Side-chain swaps in an antibody Fv against an Arabidopsis Gnk2-homologous domain

The starting design was an antibody Fv modelled against helices and adjoining loops of the Gnk2-homologous domain of cysteine-rich repeat secretory protein 38 from Arabidopsis thaliana. All structures and binding effects here were computed, not measured.

Target: FENRFYLYNVKNVSDPSTFNSQTKALLTELTKKATTRDNQKLFATGEKNIGKNKLYGLVQCTRDLKSITCKACLNGIIGELPNCCDGKEGGRVVGGSCNFRYEIYPF

Starting design: VH: EVQLVESGAEVKKPGSSVKVSCKASGYTFSESNVHWVRQAPGQGLEWMGGIDLDIDETYYAQKFQGRVTITADESTSTAYMELSSLRSEDTAVYYCARLNLNARVTFDVWGQGTTVTVSS VL: QSALTQPASVSGSLGQSVTISCTGTSSNIGRYDSVSWYQQHPGKAPNLMIYETTRQSGVSNRFSGSKSGNTASLTISGLQAEDEADYYCSSDADRNSWVFGGGTKLTVL

Modelled complex:
């Protein structure tokens, strides 16, 4: 039991369709990095250029998860993007065992 | 519709190898997990191993390590399980199953099973 | 190395309820919310019924799952003849491996 969403009050992006797809792509890539055999911390950060913006992302699972359950948890909360964060310049979803965050500024 | 279709039944001699195929359709194969579970006559389900195509990692049950090889061909959306040095106790039905990793961790789609009989 | 322990068989009469247990360890069932239940009719592939307490789409609400400590339970209420099958629990294990319980044969009397 706990908070499911954390929304930062940010401006809307000018091209939500492109921004949303690129945000999902970045978080999906970070999920792969966080859940490889070599990544014992279940954590990854990264960045991606999107037009005139730079997108910064973070994914993280609790250390008690196995990599496969971490991947499932992150995939699940990334599926929340349309509900939490459609067209927003930043967002965060905190689940019971995993979270992600994205912003157009380094954090 | 999501489907897994396995290759046909096989009769093998002890000491030989068998390679079972599992052709996937109706979903994005290259981002998926395919696992192999066998069932000897009158026995329960036994996990053998799997492949995560998204990150190119393979996993094997310790009992089968050294005898089982799991591979995939993304161009044909087909996973393979090869079991070597066959013995009579390897007689079983071999299932492939998709491991769903979207919020839940489940074997949500199964092949129809491939009967492998090892006899002299 | 820890197996999931299920009773070899259970039985119940039409219309009654049965519960099938699946006992593991604190390192699998007790620590993780990852238990799933599969039904298998003779000659058929296993079929996913429940993940934790959530039924798979199309599964009757007569099927329910629960967990307490190191034991997960599948309860089938209002038994029908078609419920006669083998039932397996499964859980993920260390290093992205999987374990199945030994299976429970349900007989509907």
């Amino acid at each position: 039991f706990e908070n499911r969403f954390y929304l930062y009050n940010v401006k809307n992006v000018s091209d939500p369709s492109t921004f949303n797809s690129q945000t999902k792509a970045l978080l999906t890539e970070l999920t792969k990095k966080a859940t490889t055999r070599d990544n014992q911390k279940l954590f990854a950060t990264g960045e991606k250029n999107i037009g005139k913006n730079k997108l910064y992302g973070l994914v993280q699972c609790t250390r008690d998860l196995k990599s496969i359950t971490c991947k499932a948890c992150l995939n699940g909360i990334i599926g929340e993007l349309p509900n939490c964060c459609d067209g927003k310049e930043g967002g965060r979803v905190v689940g019971g065992s995993c979270n992600f965050r994205y912003e157009i500024y380094p954090f | 519709e999501v489907q897994l279709v396995e290759s046909g039944a096989e009769v093998k001699k002890p000491g030989s190898s068998v390679k079972v195929s599992c052709k996937a359709s109706g979903y994005t194969f290259s981002e998926s997990n395919v696992h192999w579970v066998r069932q000897a006559p009158g026995q329960g389900l036994e996990w053998m191993g799997g492949i995560d195509l998204d990150i190119d990692e393979t996993y094997y049950a310790q009992k089968f390590q050294g005898r089982v090889t799991i591979t995939a061909d993304e161009s044909t959306s087909t996973a393979y399980m090869e079991l070597s040095s066959l013995r009579s106790e390897d007689t079983a039905v071999y299932y492939c199953a998709r491991l769903n990793l979207n919020a839940r961790v489940t074997f949500d789609v199964w092949g129809q099973g491939t009967t492998v009989t090892v006899s002299s | 190395q820890s197996a999931l322990t299920q009773p070899a068989s259970v039985s119940g009469s039409l219309g009654q309820s049965v519960t099938i247990s699946c006992t593991g360890t604190s390192s699998n069932i007790g620590r993780y919310d990852s238990v799933s239940w599969y039904q298998q009719h003779p000659g058929k592939a296993p079929n996913l019924m429940i993940y934790e307490t959530t039924r798979q789409s199309g599964v009757s609400n007569r099927f329910s799952g629960s967990k307490s400590g190191n034991t997960a339970s599948l309860t089938i209420s209002g038994l029908q003849a078609e419920d006669e099958a083998d039932y397996y629990c499964s859980s993920d294990a260390d290093r992205n491996s999987w374990v199945f319980g030994g299976g429970t044969k349900l007989t509907v009397l």

HC and LC mark the binder's heavy and light chains, and numbering runs sequentially along each chain. CDR-H3 lay on a helix, covering target I68, T69, K71 and A72. Acidic CDR-H2 faced target K32, R37 and K71, while the light chain met target D64, K66 and S67. Each mutant was built on and compared with the incumbent, the best design so far.

The first mutant was HC T58R + LC N96Q. The threonine's backbone had hydrogen-bonded to target R37, and the asparagine to target S67. The predicted outcome was no real change in binding, so the start stayed. HC R58 kept the backbone bond, which needs no particular side chain, and LC Q96 traded its hydrogen bond for contact with target I68.

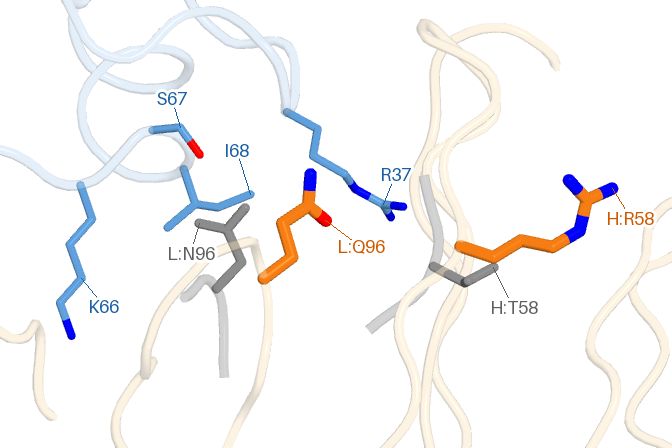
HC T58R + LC N96Q near target R37, S67 and I68, with old side chains gray, new ones orange and target residues blue. In every panel, a dashed line is a polar contact in that particular model; only those that persist from model to model count as bonds in the text.

HC A103V + LC Y32F changed an alanine bonded backbone to backbone with target A72 and a tyrosine resting on target D64. The model expected binding to fall sharply. It found no reliable pose; branched valine may crowd that close backbone approach, though either swap could be responsible.

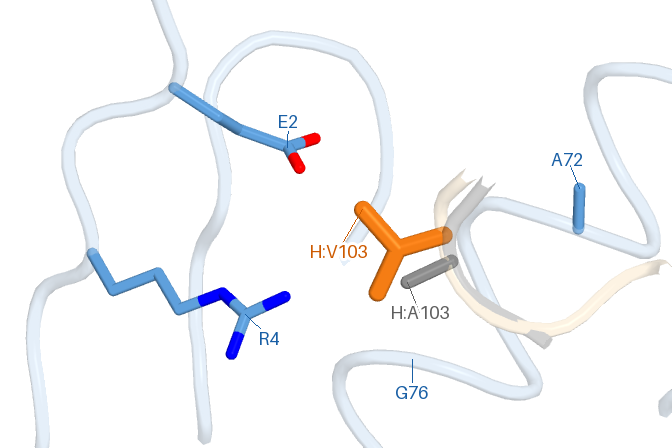
HC A103V near target R4, A72 and G76.

HC L101Y + HC V105L altered CDR-H3, where HC L101 lay against target I68, K71 and A72, its backbone bonded to target N75, and HC V105 touched target T69. The complex was predicted to form far less readily. No pose was dependable, perhaps because the larger side chains did not fit against the helix.

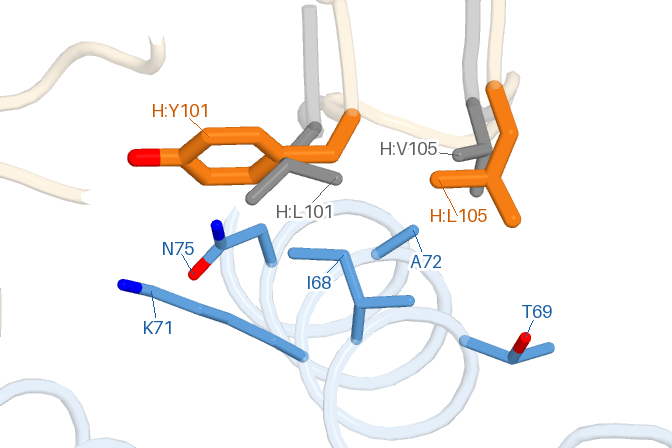
HC L101Y + HC V105L near target I68, T69, K71 and A72.

HC L101M + HC V105L replaced the same helix contacts, this time using flexible methionine. Predicted affinity fell steeply. Placement was again uncertain, and with HC V105L in both mutants, the blame could not be pinned on HC position 101.

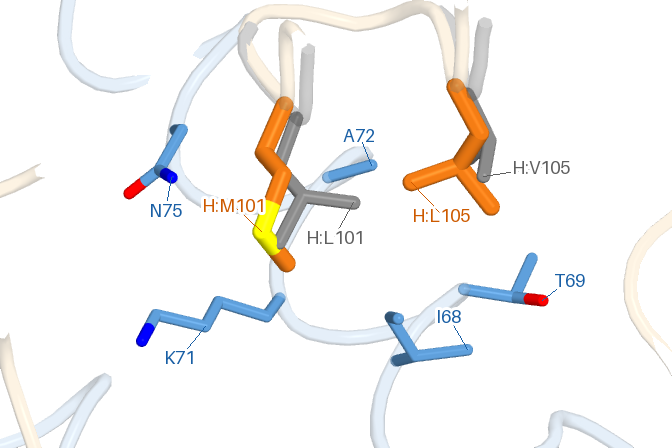
HC L101M + HC V105L near target I68, T69, K71 and A72.

HC L101S + LC N96D shrank the helix-facing leucine and put a charge on the partner of target S67. The computed outcome was a loss of binding. No trustworthy pose emerged, but serine would plausibly leave target I68 poorly covered.

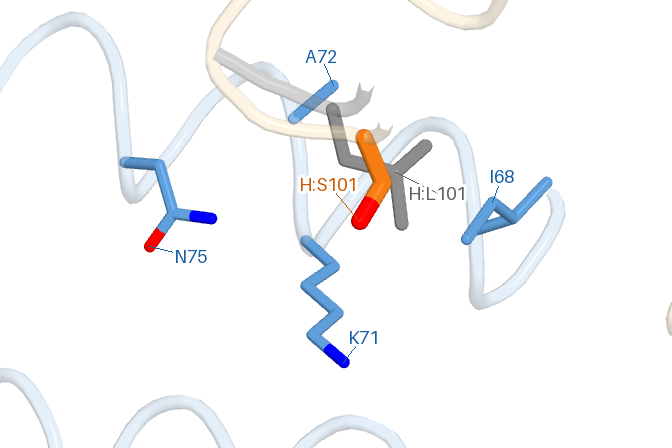
HC L101S near target I68, K71, A72 and N75.

HC L101M + LC R31W changed that leucine along with a CDR-L1 arginine that had no steady contact. The model expected binding to drop heavily. It could not place the Fv with confidence. Both methionine mutants had now fared badly, hinting that leucine's shape mattered, although neither isolated it.

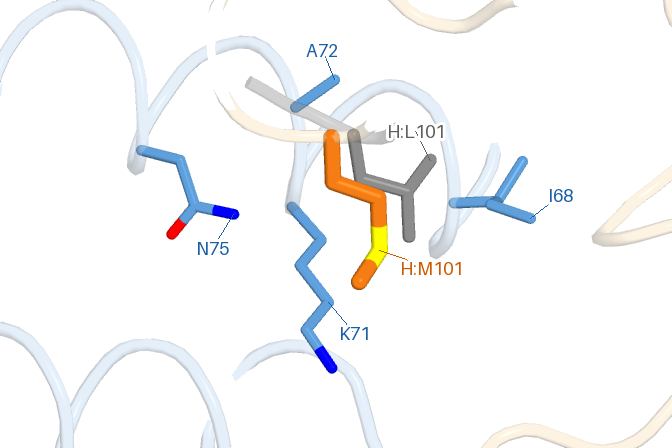
HC L101M laid onto the earlier design's pose, near target I68, K71 and A72.

HC A103G + LC D94E trimmed the alanine bonded to target A72 and lengthened an aspartate that grazed target K66. The modelled complex formed more readily, and this mutant became the incumbent. Glycine kept the backbone bond, glutamate still only grazed the lysine, and LC A93 lost its backbone bond to target K66. These contacts did not explain the gain, though glycine may have eased the loop's fit.

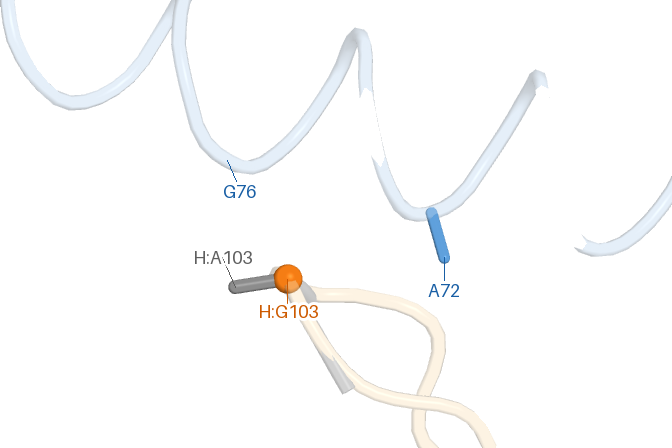
HC A103G near target A72 and G76.

LC D33Y + LC T53D replaced an aspartate salt-bridged to target K66 in the new incumbent and a CDR-L2 threonine with no steady contact. Predicted affinity fell. Neither new residue engaged the target, and HC L101 slipped off target K71. Losing the charge pair was the likeliest cause.

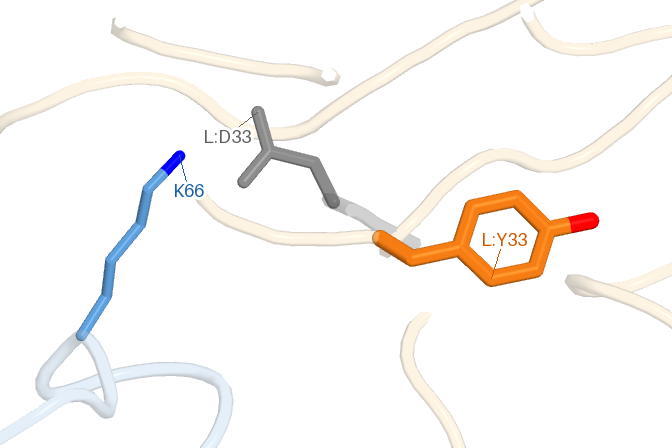
LC D33Y near target K66.

HC Y59H + HC G103F changed a CDR-H2 tyrosine that brushed target R37 and the glycine bonded to target A72. The predicted outcome was a gain in binding, and both swaps entered the incumbent. Histidine hydrogen-bonded to target R37, while phenylalanine kept the backbone bond and reached target R4, G76 and I77. Either could have outweighed the polar contacts lost at target K32, K66 and S67.

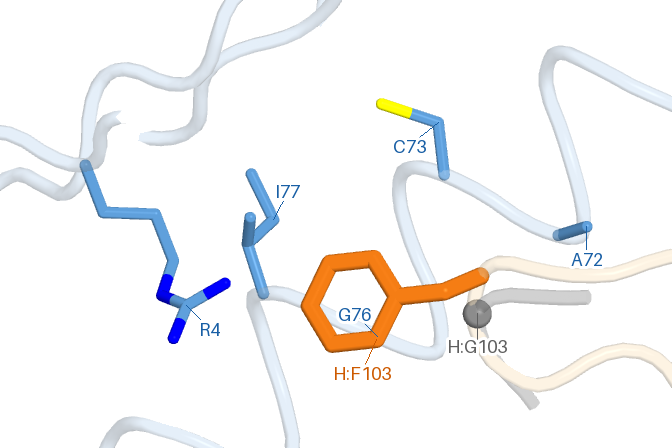
HC G103F near target R4, A72, G76 and I77.

HC I55K + LC Y32N replaced an isoleucine leaning on target K32 and a tyrosine now only skimming target D64. The model expected binding to hold, and the incumbent stayed. The asparagine made no steady contact. The lysine kept the packing and bonded to the backbone of target T35, a benefit perhaps cancelled by repulsion from target K71.

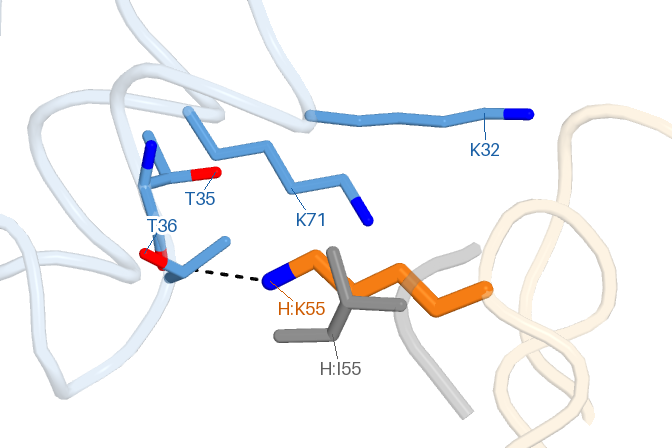
HC I55K near target K32, T35 and K71.

HC D54I + HC L101W removed an aspartate that touched target K32 and paired with target K71, and enlarged the helix-facing leucine. The complex was predicted to form much less readily. There was no reliable pose to inspect, but a lost salt bridge and an oversized ring were both plausible causes.

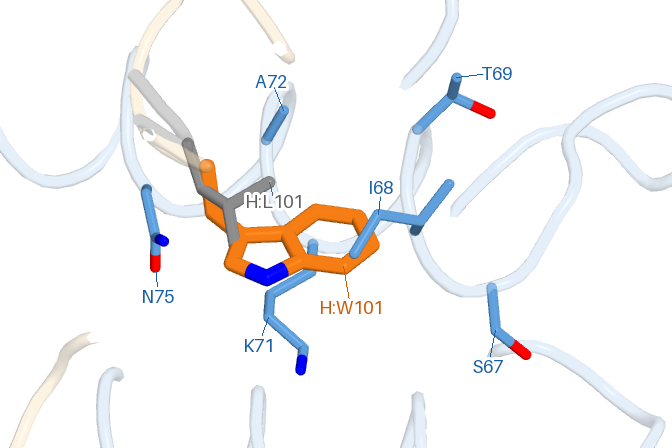
HC L101W laid onto the earlier design's pose, near target I68, K71 and A72.

HC E57T + LC D92E changed acids salt-bridged to target R37 and K66, respectively. Computed affinity dropped sharply. Both bridges vanished, as did the one from LC D33 to target K66. Glutamate retained the charge yet missed the lysine, suggesting that side-chain length mattered too.

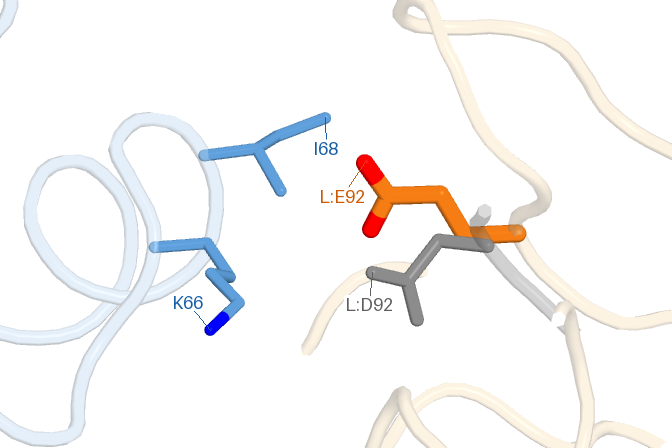
LC D92E near target K66 and I68.

HC N33Y + HC D54V altered a CDR-H1 asparagine with no steady contact and the aspartate paired with target K71. The predicted outcome was a large loss of binding. The pose was uncertain, but as with isoleucine earlier, a hydrophobic residue at HC position 54 probably suited the nearby target lysines poorly.

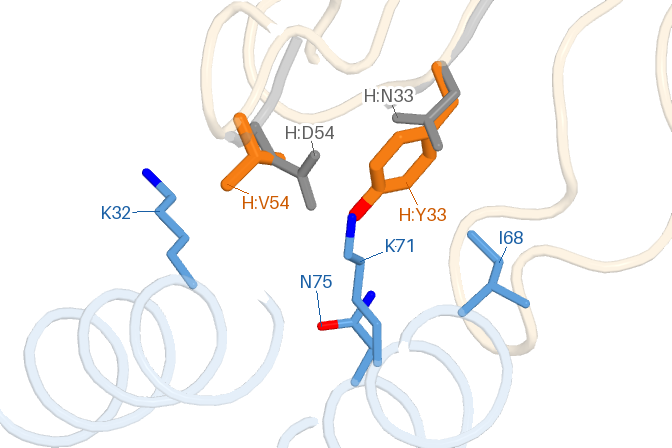
HC N33Y + HC D54V laid onto the earlier design's pose, near target K32, I68 and K71.

HC F103V + HC R104K replaced the ring lying on target R4, G76 and I77 and an arginine at the edge of target A72. The model expected binding to fall steeply. It settled on no pose. Since HC position 103 had accepted glycine, alanine and phenylalanine, valine's branching near the backbone was a better suspect than size, though valine was never tried alone.

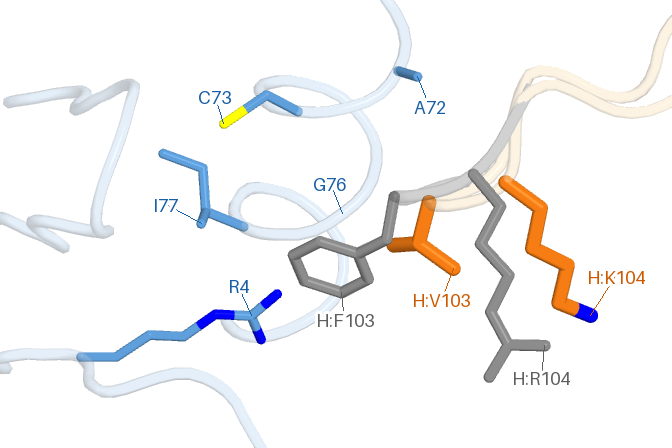
HC F103V + HC R104K near target R4, A72, G76 and I77.

HC F103G + LC W98F removed that same ring and shrank a CDR-L3 tryptophan that had no steady contact. The modelled complex formed more readily, making this the incumbent. Glycine kept the bond to target A72, LC F98 settled against target I68, and HC D54 regained its salt bridge to target K32. The smaller light-chain ring may have fitted better, and the heavy-chain ring appeared dispensable in this combination.

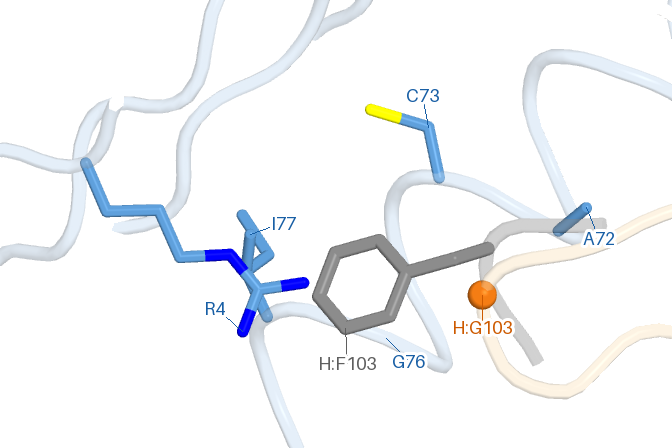
HC F103G near target R4, A72, G76 and I77.

HC T58I + HC L101I changed the threonine whose backbone held target R37 and the leucine on the helix. Predicted affinity fell. Both positions kept their contacts, leaving the loss unexplained, although isoleucine's different branching may have fitted less comfortably.

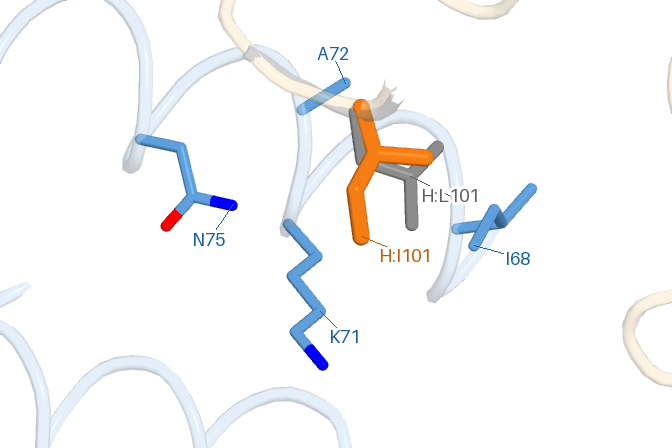
HC L101I near target I68, K71, A72 and N75.

HC L99V + LC A93Y shortened a leucine resting on target I68 and enlarged an alanine that grazed target K66. The computed outcome was a large loss of binding. Valine no longer reached the target, tyrosine added no firm contact, and HC D54 lost its bridge to target K32. Thinner cover over target I68 probably contributed.

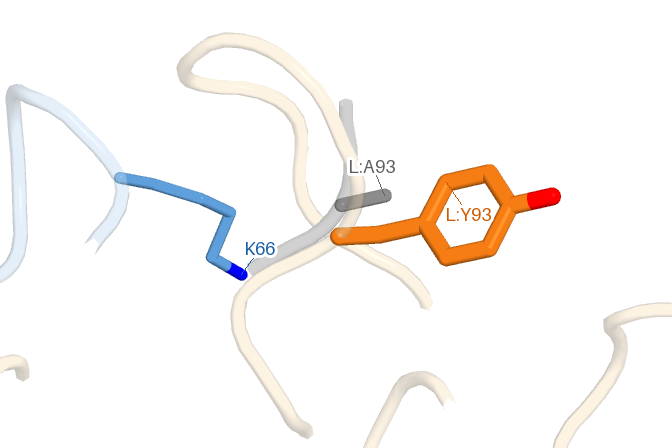
LC A93Y near target K66.

HC I55L + HC N102D replaced an isoleucine against target K32 and T36 and an asparagine skimming target A72, N75 and G76. The model expected binding to hold, so the incumbent stayed. Leucine kept only target K32 and aspartate remained peripheral, suggesting that both positions had some slack.

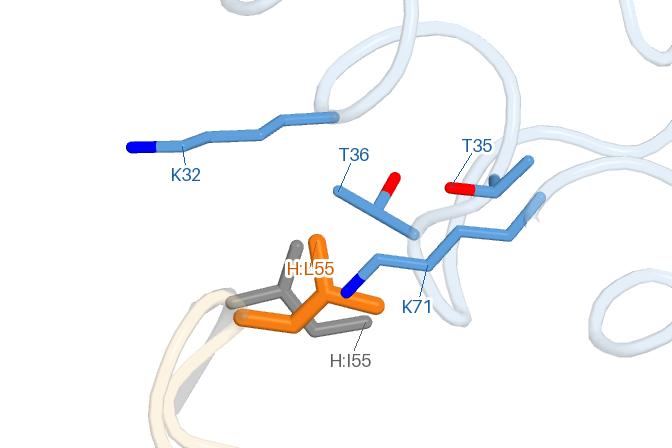
HC I55L near target K32 and T36.

The best design in the series was the start plus HC Y59H + HC A103G + LC D94E + LC W98F. It was predicted to bind far better than the start, with a confidently modelled interface.

Final design: VH: EVQLVESGAEVKKPGSSVKVSCKASGYTFSESNVHWVRQAPGQGLEWMGGIDLDIDETHYAQKFQGRVTITADESTSTAYMELSSLRSEDTAVYYCARLNLNGRVTFDVWGQGTTVTVSS VL: QSALTQPASVSGSLGQSVTISCTGTSSNIGRYDSVSWYQQHPGKAPNLMIYETTRQSGVSNRFSGSKSGNTASLTISGLQAEDEADYYCSSDAERNSFVFGGGTKLTVL

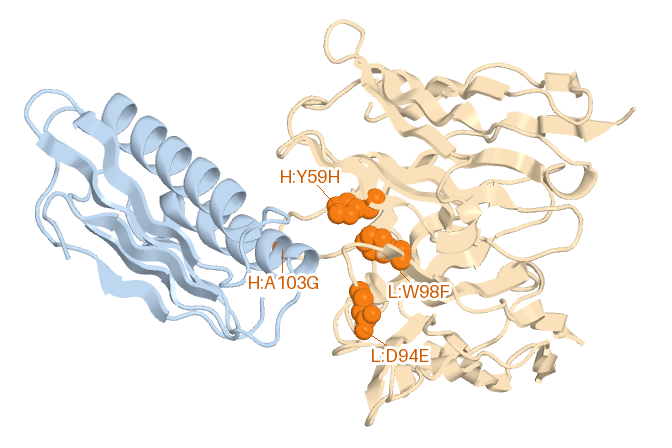
The whole final complex, with the target pale blue, the binder pale orange and side chains that differ from the start as orange spheres.

For this target, the predictions favored a snug hydrophobic center flanked by acids. The center was leucine at HC 99 and HC 101 and phenylalanine at LC 98 around target I68, with HC V105 on target T69. On one flank, HC D52 and HC D54 paired with target K71, the latter also with target K32, while HC E57, HC H59 and the HC T58 backbone held target R37. On the other, LC D92 paired with target K66, and LC R31 supplied a positive partner for target D64. HC position 103 bonded through its backbone to target A72 and accommodated either glycine or phenylalanine, and HC positions 55 and 102 looked forgiving.

The predictions argued against replacing HC L101, shortening HC L99, placing valine at HC 103, removing the acids at HC 54, HC 57 or LC 33, and lengthening LC D92. Every mutant carried paired swaps, so each of these single-position preferences remains an inference.